# Mutating a nanobody against a DUF433 protein

The target is a DUF433 domain-containing protein from Planctomycetia.

Target sequence: MPTKTETQYHHLEPRPGSNYRQLFLKGRRIRAAVVDEAIHGPDPFTPEEFASEYQVPLEAVREALEYVAQNRPLIEQERDHEAARLRARGLGGPTQG

Starting nanobody, numbered sequentially along the chain: QVQLQESGGGLVQAGGSLRLSCTVSGRGFFTGAVGWFRQAAGKGREFVAAMITSIGSTYHTDSVKGRFTISKDSAKNTMYLQMNSLKPEDTAVYYCAHRLGRSVSDDPDDYDNWGQGTQVTVSS

This is the structural model for those sequences.
């Protein structure tokens, strides 16, 4: 039974027809998870560096980070689905899934 | 903004070779994957090959496996596509494209930034 959250994201949007249910930066082909990975990964951007490099509002980066934190199960599920898709096509990395 | 520029296209006889280059601006080279796609006249863009640049993992579509090799020169922020044993069906505009993240994709809609393309024509 779905309950709509009262949180509204001004800088994120769904991307119908993509392989992902998570939200994207508005007007771009950048998933919220990818923003999170860029900032928390092994060669991290700061939020300000990301916003400048990709010409998005700093608030868009902040919304993506909040969205990922509040939707972790979906984010992980889609990461696993992506890995399985690549493996099924013979394009996979090391994950055996 | 991440910018990409292709070079190295041209006309070559069947059985010949070409090397395409893709130069990627700034941190973009190290922060995701660079892919090569091609578009023959009247067709959509088709995945050719890609690399996750930070770890060097490479991926090729079956029709070019063994003939095309993707490589990089990190000092020049440049990705290469070495195309050997070219066939007339390899004729297309070749594009390089960039996506953030630590995975490649064969779907052109997953790539946010694209070069302008370079024409490869293989005569019989």
């Amino acid at each position: 039974m779905p309950t709509k959250t009262e949180t509204q994201y001004h800088h994120l949007e769904p991307r119908p027809g993509s392989n992902y249910r998570q939200l994207f930066l508005k007007g771009r082909r950048i998933r919220a998870a990818v923003v999170d990975e860029a900032i928390h990964g092994p060669d991290p951007f700061t939020p300000e560096e990301f916003a400048s490099e990709y010409q998005v509002p700093l608030e868009a980066v902040r919304e993506a980070l909040e969205y990922v934190a509040q939707n972790r199960p979906l984010i992980e599920q889609e990461r696993d689905h992506e890995a399985a898709r690549l493996r099924a096509r013979g394009l996979g990395g090391p994950t055996q899934g | 903004q991440v910018q990409l520029q292709e070079s190295g296209g041209g006309l070559v006889q069947a059985g010949g070779s070409l090397r395409l280059s893709c130069t990627v601006s700034g941190r973009g080279f190290f922060t995701g994957a660079v892919g090569w796609f091609r578009q023959a006249a009247g067709k959509g863009r088709e995945f050719v090959a890609a690399m996750i640049t930070s770890i060097g993992s490479t991926y090729h579509t079956d029709s070019v496996k063994g003939r095309f090799t993707i490589s990089k020169d990190s000092a020049k922020n440049t990705m290469y596509l070495q195309m050997n044993s070219l066939k007339p069906e390899d004729t297309a505009v070749y594009y390089c494209a960039h996506r953030l993240g630590r995975s490649v994709s064969d779907d052109p809609d997953d790539y946010d930034n694209w070069g302008q393309g370079t024409q490869v024509t293989v005569s019989s």

All structures and binding changes described here are computed predictions, not experimental observations.

## 1. F30Y

The binder's F30, in CDR1, only grazes target D43. The predicted bottom line on F30Y: binding essentially unaffected. The tyrosine finds no stable target contact, so its hydroxyl appears to add nothing. The starting design remains the parent.

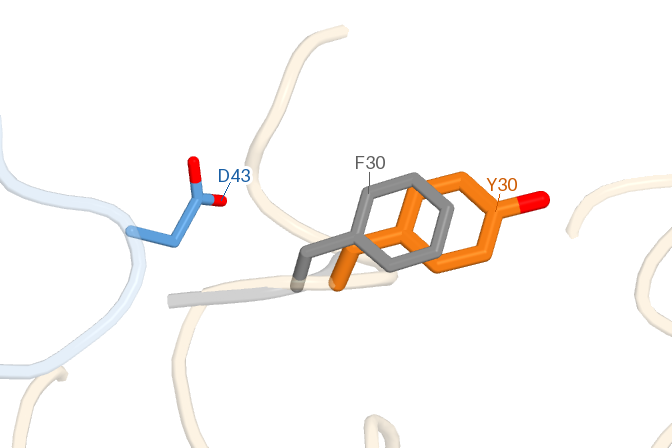
F30Y beside target D43, with the old side chain in gray, the new one in orange and the target in blue. Here and below, any dashes link polar atoms that lie close in one sampled model; the discussion ignores those that don't recur across predictions.

## 2. Y59T

In CDR2, Y59 rests against target L91 and G92. When introduced into this binder, Y59T has little effect on modelled binding. Threonine still reaches L91, suggesting that this contact needs no aromatic ring. The parent is kept.

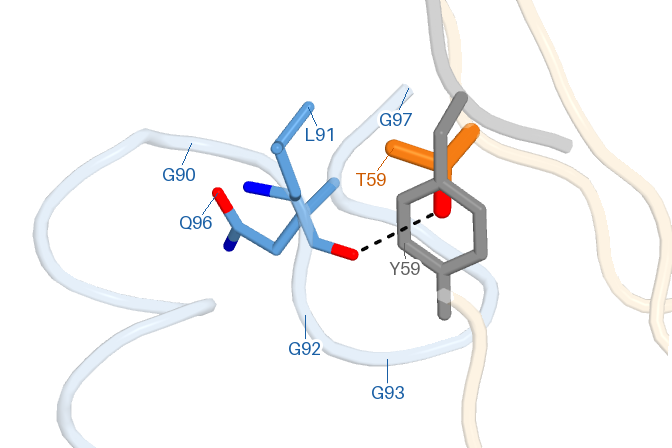
Y59T near target G90, L91, G92 and G93.

## 3. Y111F

Y111, in CDR3, makes marginal contact with target R29. The Y111F mutant probably binds about as strongly as the parent. Phenylalanine is equally peripheral. Binder D110 gains a salt bridge to target R31, and binder D112 packs against target R28, without evident benefit. The mutation is dropped.

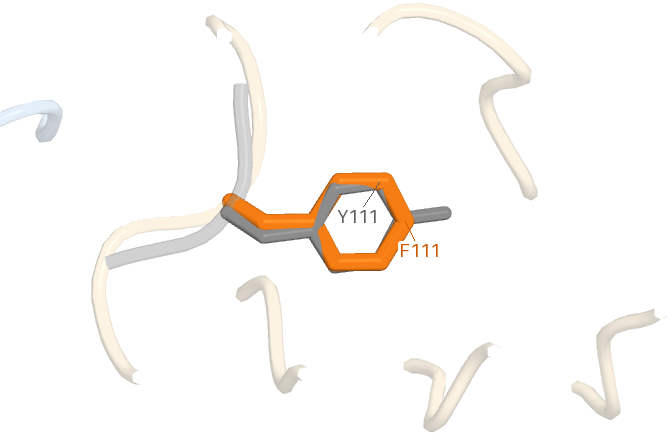
Y111F, with no target residue close enough to be drawn.

## 4. G101R

G101, in CDR3, lies just within reach of target V34 and E37. If the binder is given G101R, it is expected to bind far better.

The arginine forms salt bridges with target E37 and E82, both in helices, and packs against E82. Pairing with both carboxylates presumably outweighs repulsion from nearby target R31. Elsewhere, binder I55, S105 and D110 gain contacts with target P94, L86 and Y20, respectively, while binder F47 leaves target L91 and binder D112 loses its polar links to target R28 and R29. This mutant becomes the parent.

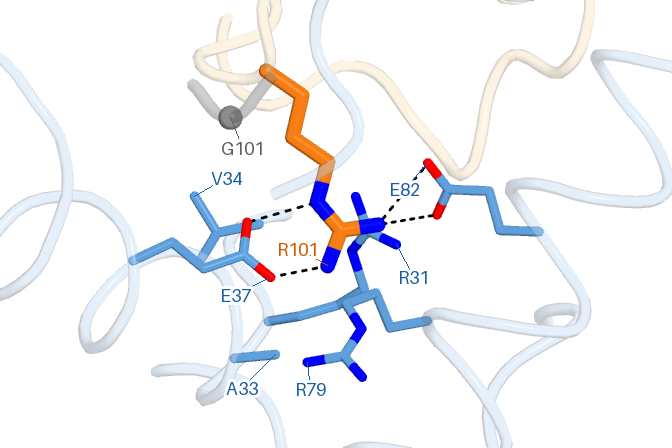
G101R among target R31, V34, E37 and E82.

## 5. R27M

In CDR1, R27 forms salt bridges with target D43 and E49, hydrogen-bonds with D43 and E53, and packs against F45 and E53. The computed bottom line on R27M: poorer binding. Methionine preserves the packing but loses the polar interactions, suggesting that this acidic patch favors a positive charge. R27 stays.

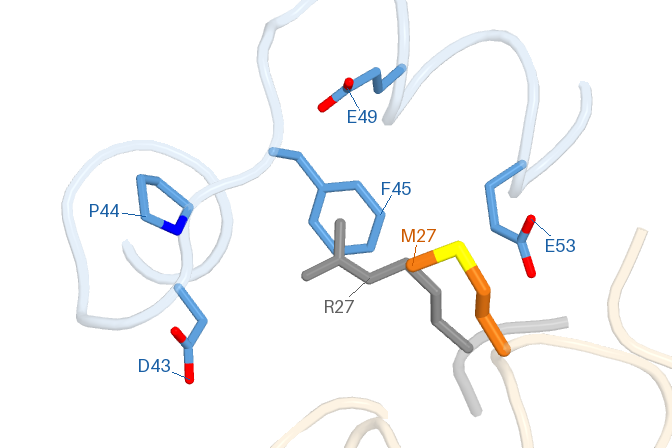
R27M beside target D43, F45, E49 and E53.

## 6. R101N

The parent's R101 links target E37 and E82. In this binder, R101N is predicted to impair binding severely. No reliable bound structure emerges, but a short, neutral amide would be unlikely to replace either salt bridge. R101 is retained.

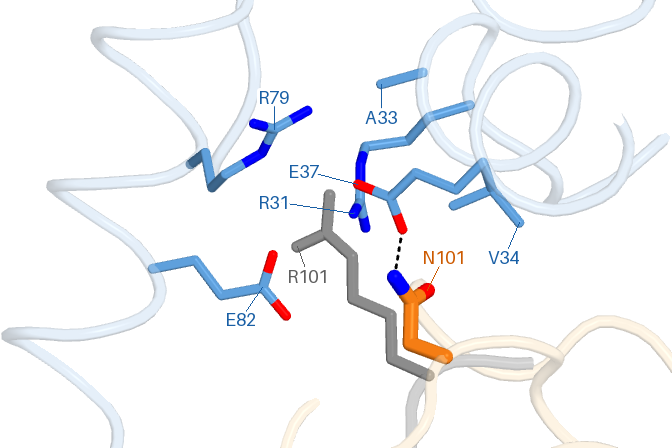
R101N with target R31, E37 and E82.

## 7. Y59F

Binder Y59 now packs against target L91 alone. The Y59F mutant is expected to bind about as strongly as the parent. Phenylalanine preserves the contact, so the hydroxyl seems dispensable. The parent is unchanged.

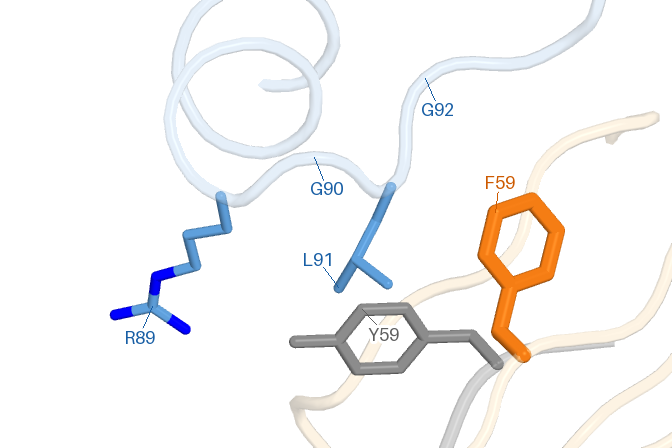
Y59F near target R89, G90, L91 and G92.

## 8. Y59W

This mutation enlarges the ring that rests on target L91. Given Y59W, the binder will likely bind no differently. Tryptophan keeps the packing and adds a hydrogen bond to the backbone of target G90, which may merely replace one to water. Y59 stays.

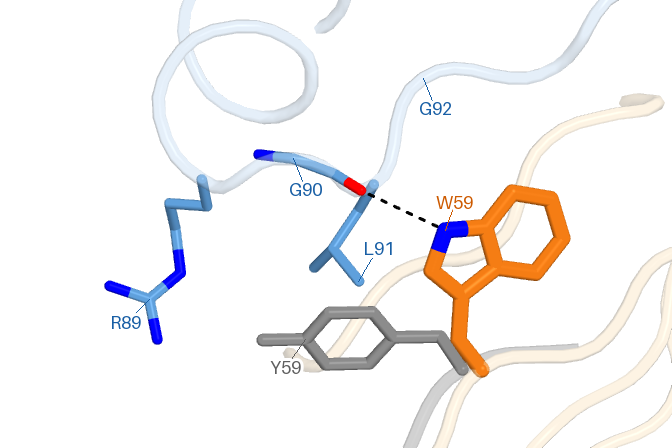
Y59W beside target G90 and L91.

## 9. S105D

S105, in CDR3, sits against target L86. For S105D, the prediction is poorer binding.

Aspartate keeps that contact and forms a salt bridge with target R85, but binder D110 loses its own bridge to R85 and its hydrogen bond to target Y20. The aspartates may compete for one arginine, and new contacts from binder R101 and D112 apparently do not compensate. S105 is kept.

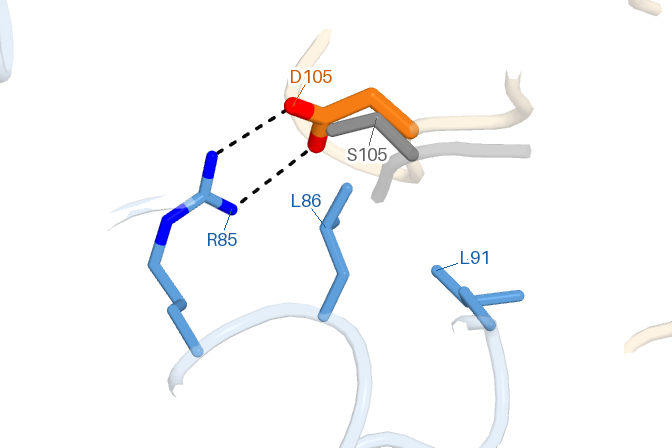
S105D near target R85, L86 and L91.

## 10. R101H

Histidine replaces the arginine that pairs with target E37 and E82. When introduced into the parent, R101H greatly weakens predicted binding. The ring packs against target V34 and E37 but forms neither salt bridge, and binder S105 loses target L86. Together with R101N, this suggests that the site needs reach and positive charge. The parent stands.

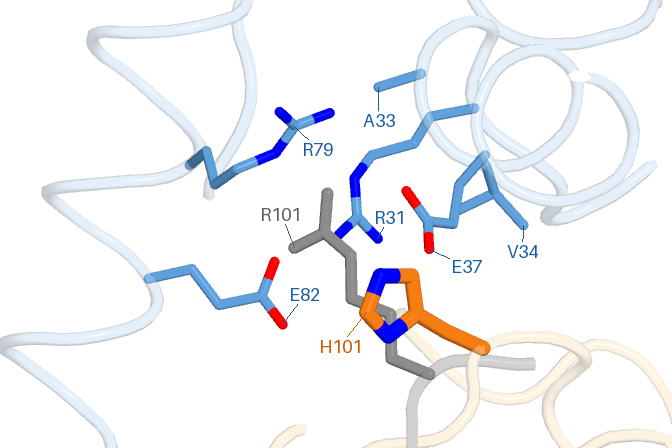
R101H among target V34, E37 and E82.

## 11. R27G/S103Q/S105W

Binder R27 engages the acidic patch around target D43 and E49, binder S103 brushes target L86 and G93, and binder S105 leans on L86. The R27G/S103Q/S105W mutant is predicted to bind far less strongly and is discarded.

It cannot be placed on the target with confidence. Lost salt bridges and crowding by tryptophan are plausible causes, but their effects cannot be separated.

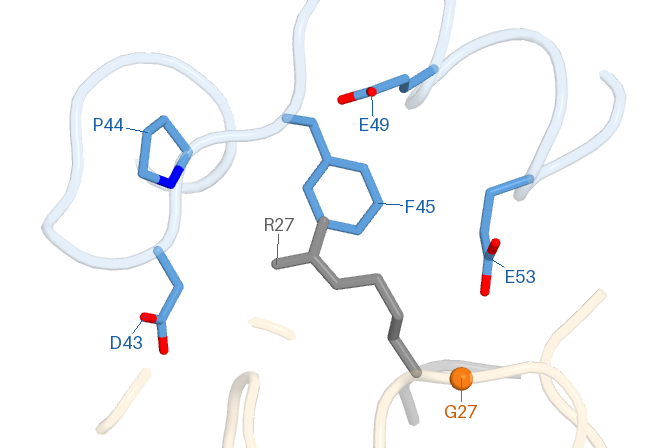
The R27G mutation beside target D43, F45, E49 and E53.

## 12. V104I/D109L/D112F

In CDR3, V104 packs against target L91. Binder D109 skims target R15, G17, S18, N19 and R29, while binder D112 lightly contacts target R29, I30 and V34. Given V104I/D109L/D112F, the binder is expected to bind far worse.

Its bound position is uncertain. Replacing acidic residues with hydrophobic ones near target arginines may be costly, although no single mutation can be blamed. The parent is retained.

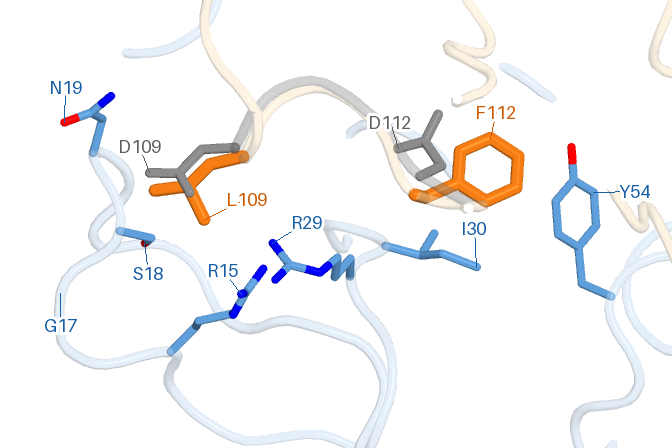
D109L and D112F, laid onto the parent's pose, near target R15, N19, R29 and I30.

## 13. G26K/R102L/D112I

All three binder residues make only glancing contacts: G26 with target E53, R102 with target G93 and P94, and D112 with target R29, I30 and V34. The modelled bottom line on G26K/R102L/D112I: much poorer binding.

The lysine finds no lasting partner, while the leucine meets target P42 and the isoleucine target Y54. Binder R27 loses its polar links to target D43 and E53, which may outweigh the added packing. None of these mutations is kept.

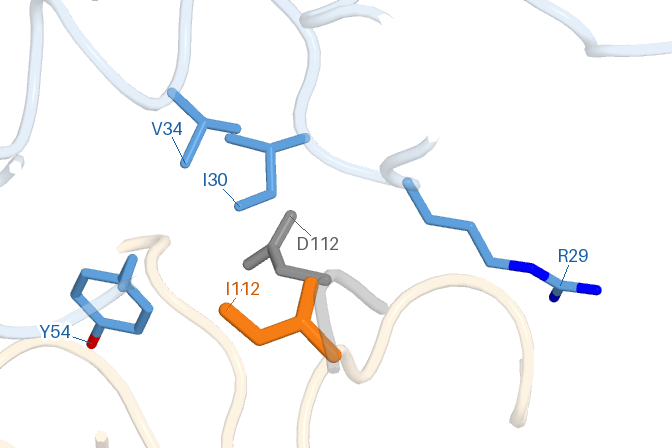
The D112I mutation near target R29, I30, V34 and Y54.

## 14. D112E

Here the aspartate at the edge of target R29, I30 and V34 is lengthened by one methylene group. Introduced alone, D112E greatly improves predicted binding.

Glutamate packs against target I30 and V34, so the extra reach probably improves the fit while preserving the charge. Backbone hydrogen bonding to target E53 also shifts from binder R27 to binder Q1 and V2. D112E joins G101R in the parent.

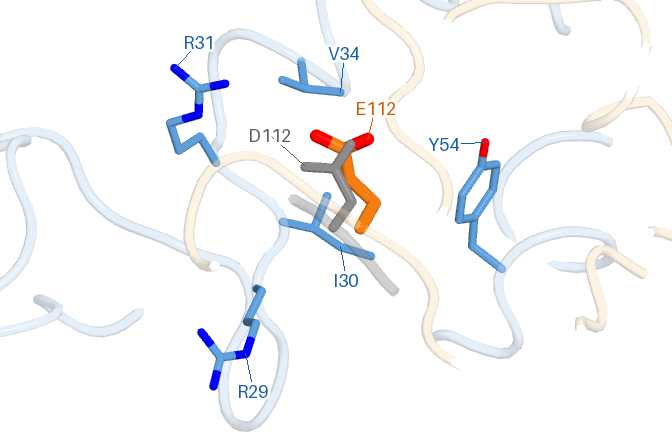
D112E beside target I30, R31 and V34.

## 15. G28A/F30S/D109E

Binder G28 and F30 have no stable target contacts. Binder D109 now forms salt bridges with target R15 and R29 and packs against R15 and S18. The G28A/F30S/D109E mutant is predicted to bind more strongly and becomes the parent.

The glutamate trades those bridges for hydrogen bonds to target S18 and N19 and packing against S18 and Y20. The alanine grazes target Y54, and the serine remains unengaged. Binder E112 gains a salt bridge to target R31, while binder Q1 and V2 lose hydrogen bonds. A closer fit to the S18–Y20 loop may explain the gain, but D109E is not tested alone.

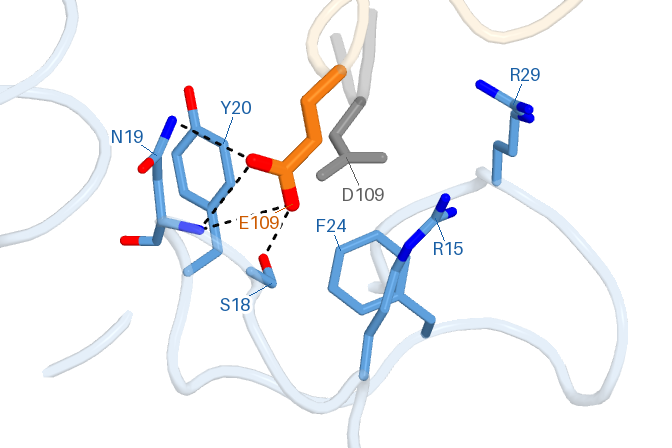
The D109E mutation near target R15, S18, N19, Y20 and R29.

## 16. V104P/D106E/D107G

Binder V104 shares a backbone hydrogen bond with target G92. Binder D106 pairs with target R85 and R89 and rests on L91, and binder D107 hydrogen-bonds to target N19. If given V104P/D106E/D107G, the binder is expected to bind far worse.

No dependable pose is found. Proline lacks a backbone NH, glutamate moves the charge outward and glycine removes a side chain, so any of them could disturb the loop. The parent is kept.

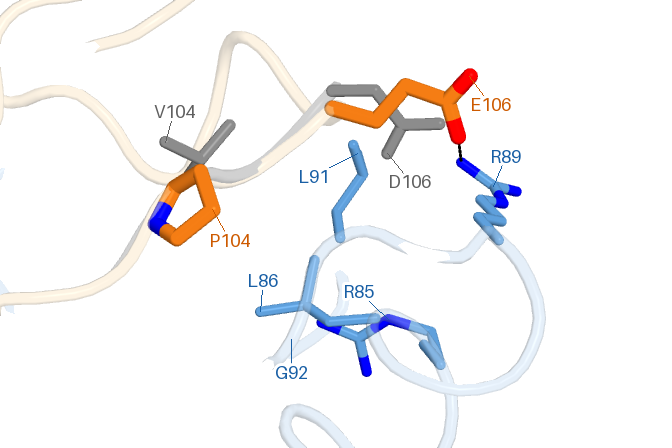
D106E and V104P with target R85, R89, L91 and G92.

## 17. D110Y

Binder D110 packs against and hydrogen-bonds to target Y20, and forms a salt bridge with R85 despite the nearby negative charge of target E82. The computed verdict on D110Y: much poorer binding. The complex is too uncertain to assign contacts, but a bulky, neutral ring would forfeit the salt bridge and might crowd the site. D110 stays.

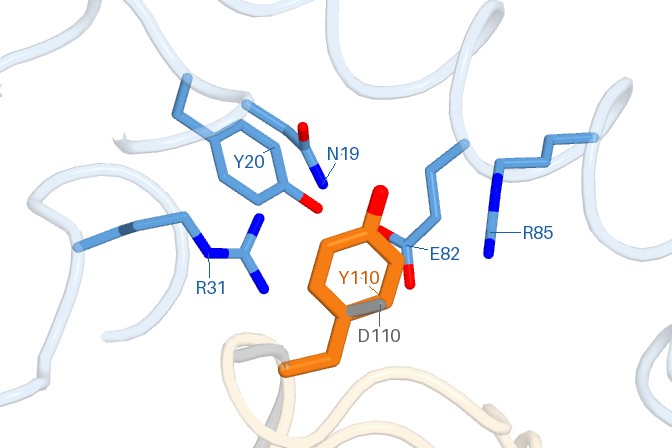
D110Y among target Y20, R31, E82 and R85.

## 18. Y59H/E109T/D110G

Binder Y59 touches target L91, binder E109 holds the target's S18–Y20 loop, and binder D110 links target Y20 and R85. When introduced together, Y59H/E109T/D110G sharply impair modelled binding.

Histidine still packs against L91, but threonine has no persistent contact and glycine only brushes target R31. Since position 59 tolerates other residues, the CDR3 losses are the likelier cause. The mutant is discarded.

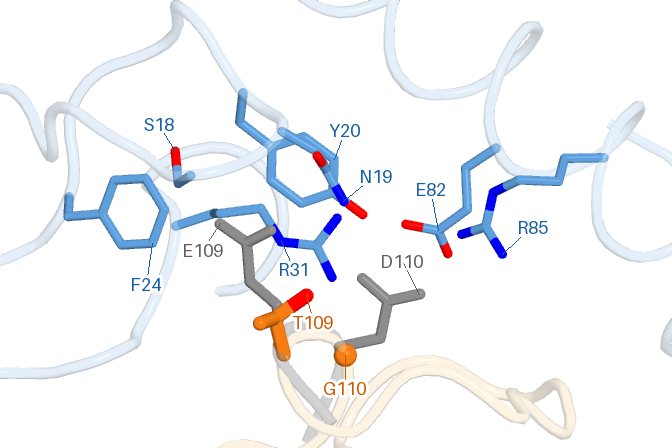
E109T and D110G near target S18, N19, Y20, R31 and R85.

## The final design and what the target favors

The best design is mutant 15, which carries G28A/F30S/G101R/D109E/D112E. It is predicted to bind far better than the starting nanobody, and its interface is modelled with confidence.

Final sequence: QVQLQESGGGLVQAGGSLRLSCTVSGRAFSTGAVGWFRQAAGKGREFVAAMITSIGSTYHTDSVKGRFTISKDSAKNTMYLQMNSLKPEDTAVYYCAHRLRRSVSDDPEDYENWGQGTQVTVSS

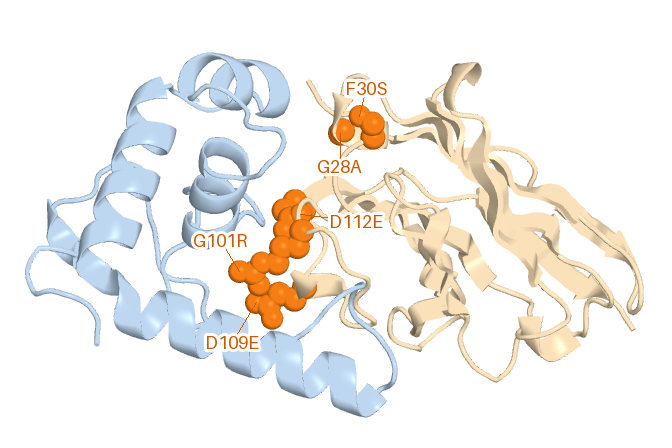
The final complex, with the target in pale blue, the binder in pale orange and the mutated side chains as orange spheres.

The predictions favor an interface carried mainly by CDR3, with charged side chains long enough to reach their partners. The clearest cases are arginine at 101, spanning target E37 and E82, and glutamate at 112, lying against target I30 and V34 and pairing with R31. They also favor aspartate at 110 for target Y20 and R85, and arginine at CDR1 position 27 for target D43 and E49.

Support for glutamate at 109 along the target's S18–Y20 loop, and for keeping binder V104, D106 and D107, comes only from combined mutations. Binder L100, never varied, supplies hydrophobic packing against target V34, F50 and Y54.

The substitutions tried singly at binder positions 30, 59 and 111 make little predicted difference. The changes to avoid, on this evidence, are removing the arginine at 27 or 101, placing aspartate at 105, and replacing the acidic residues of CDR3 with neutral ones.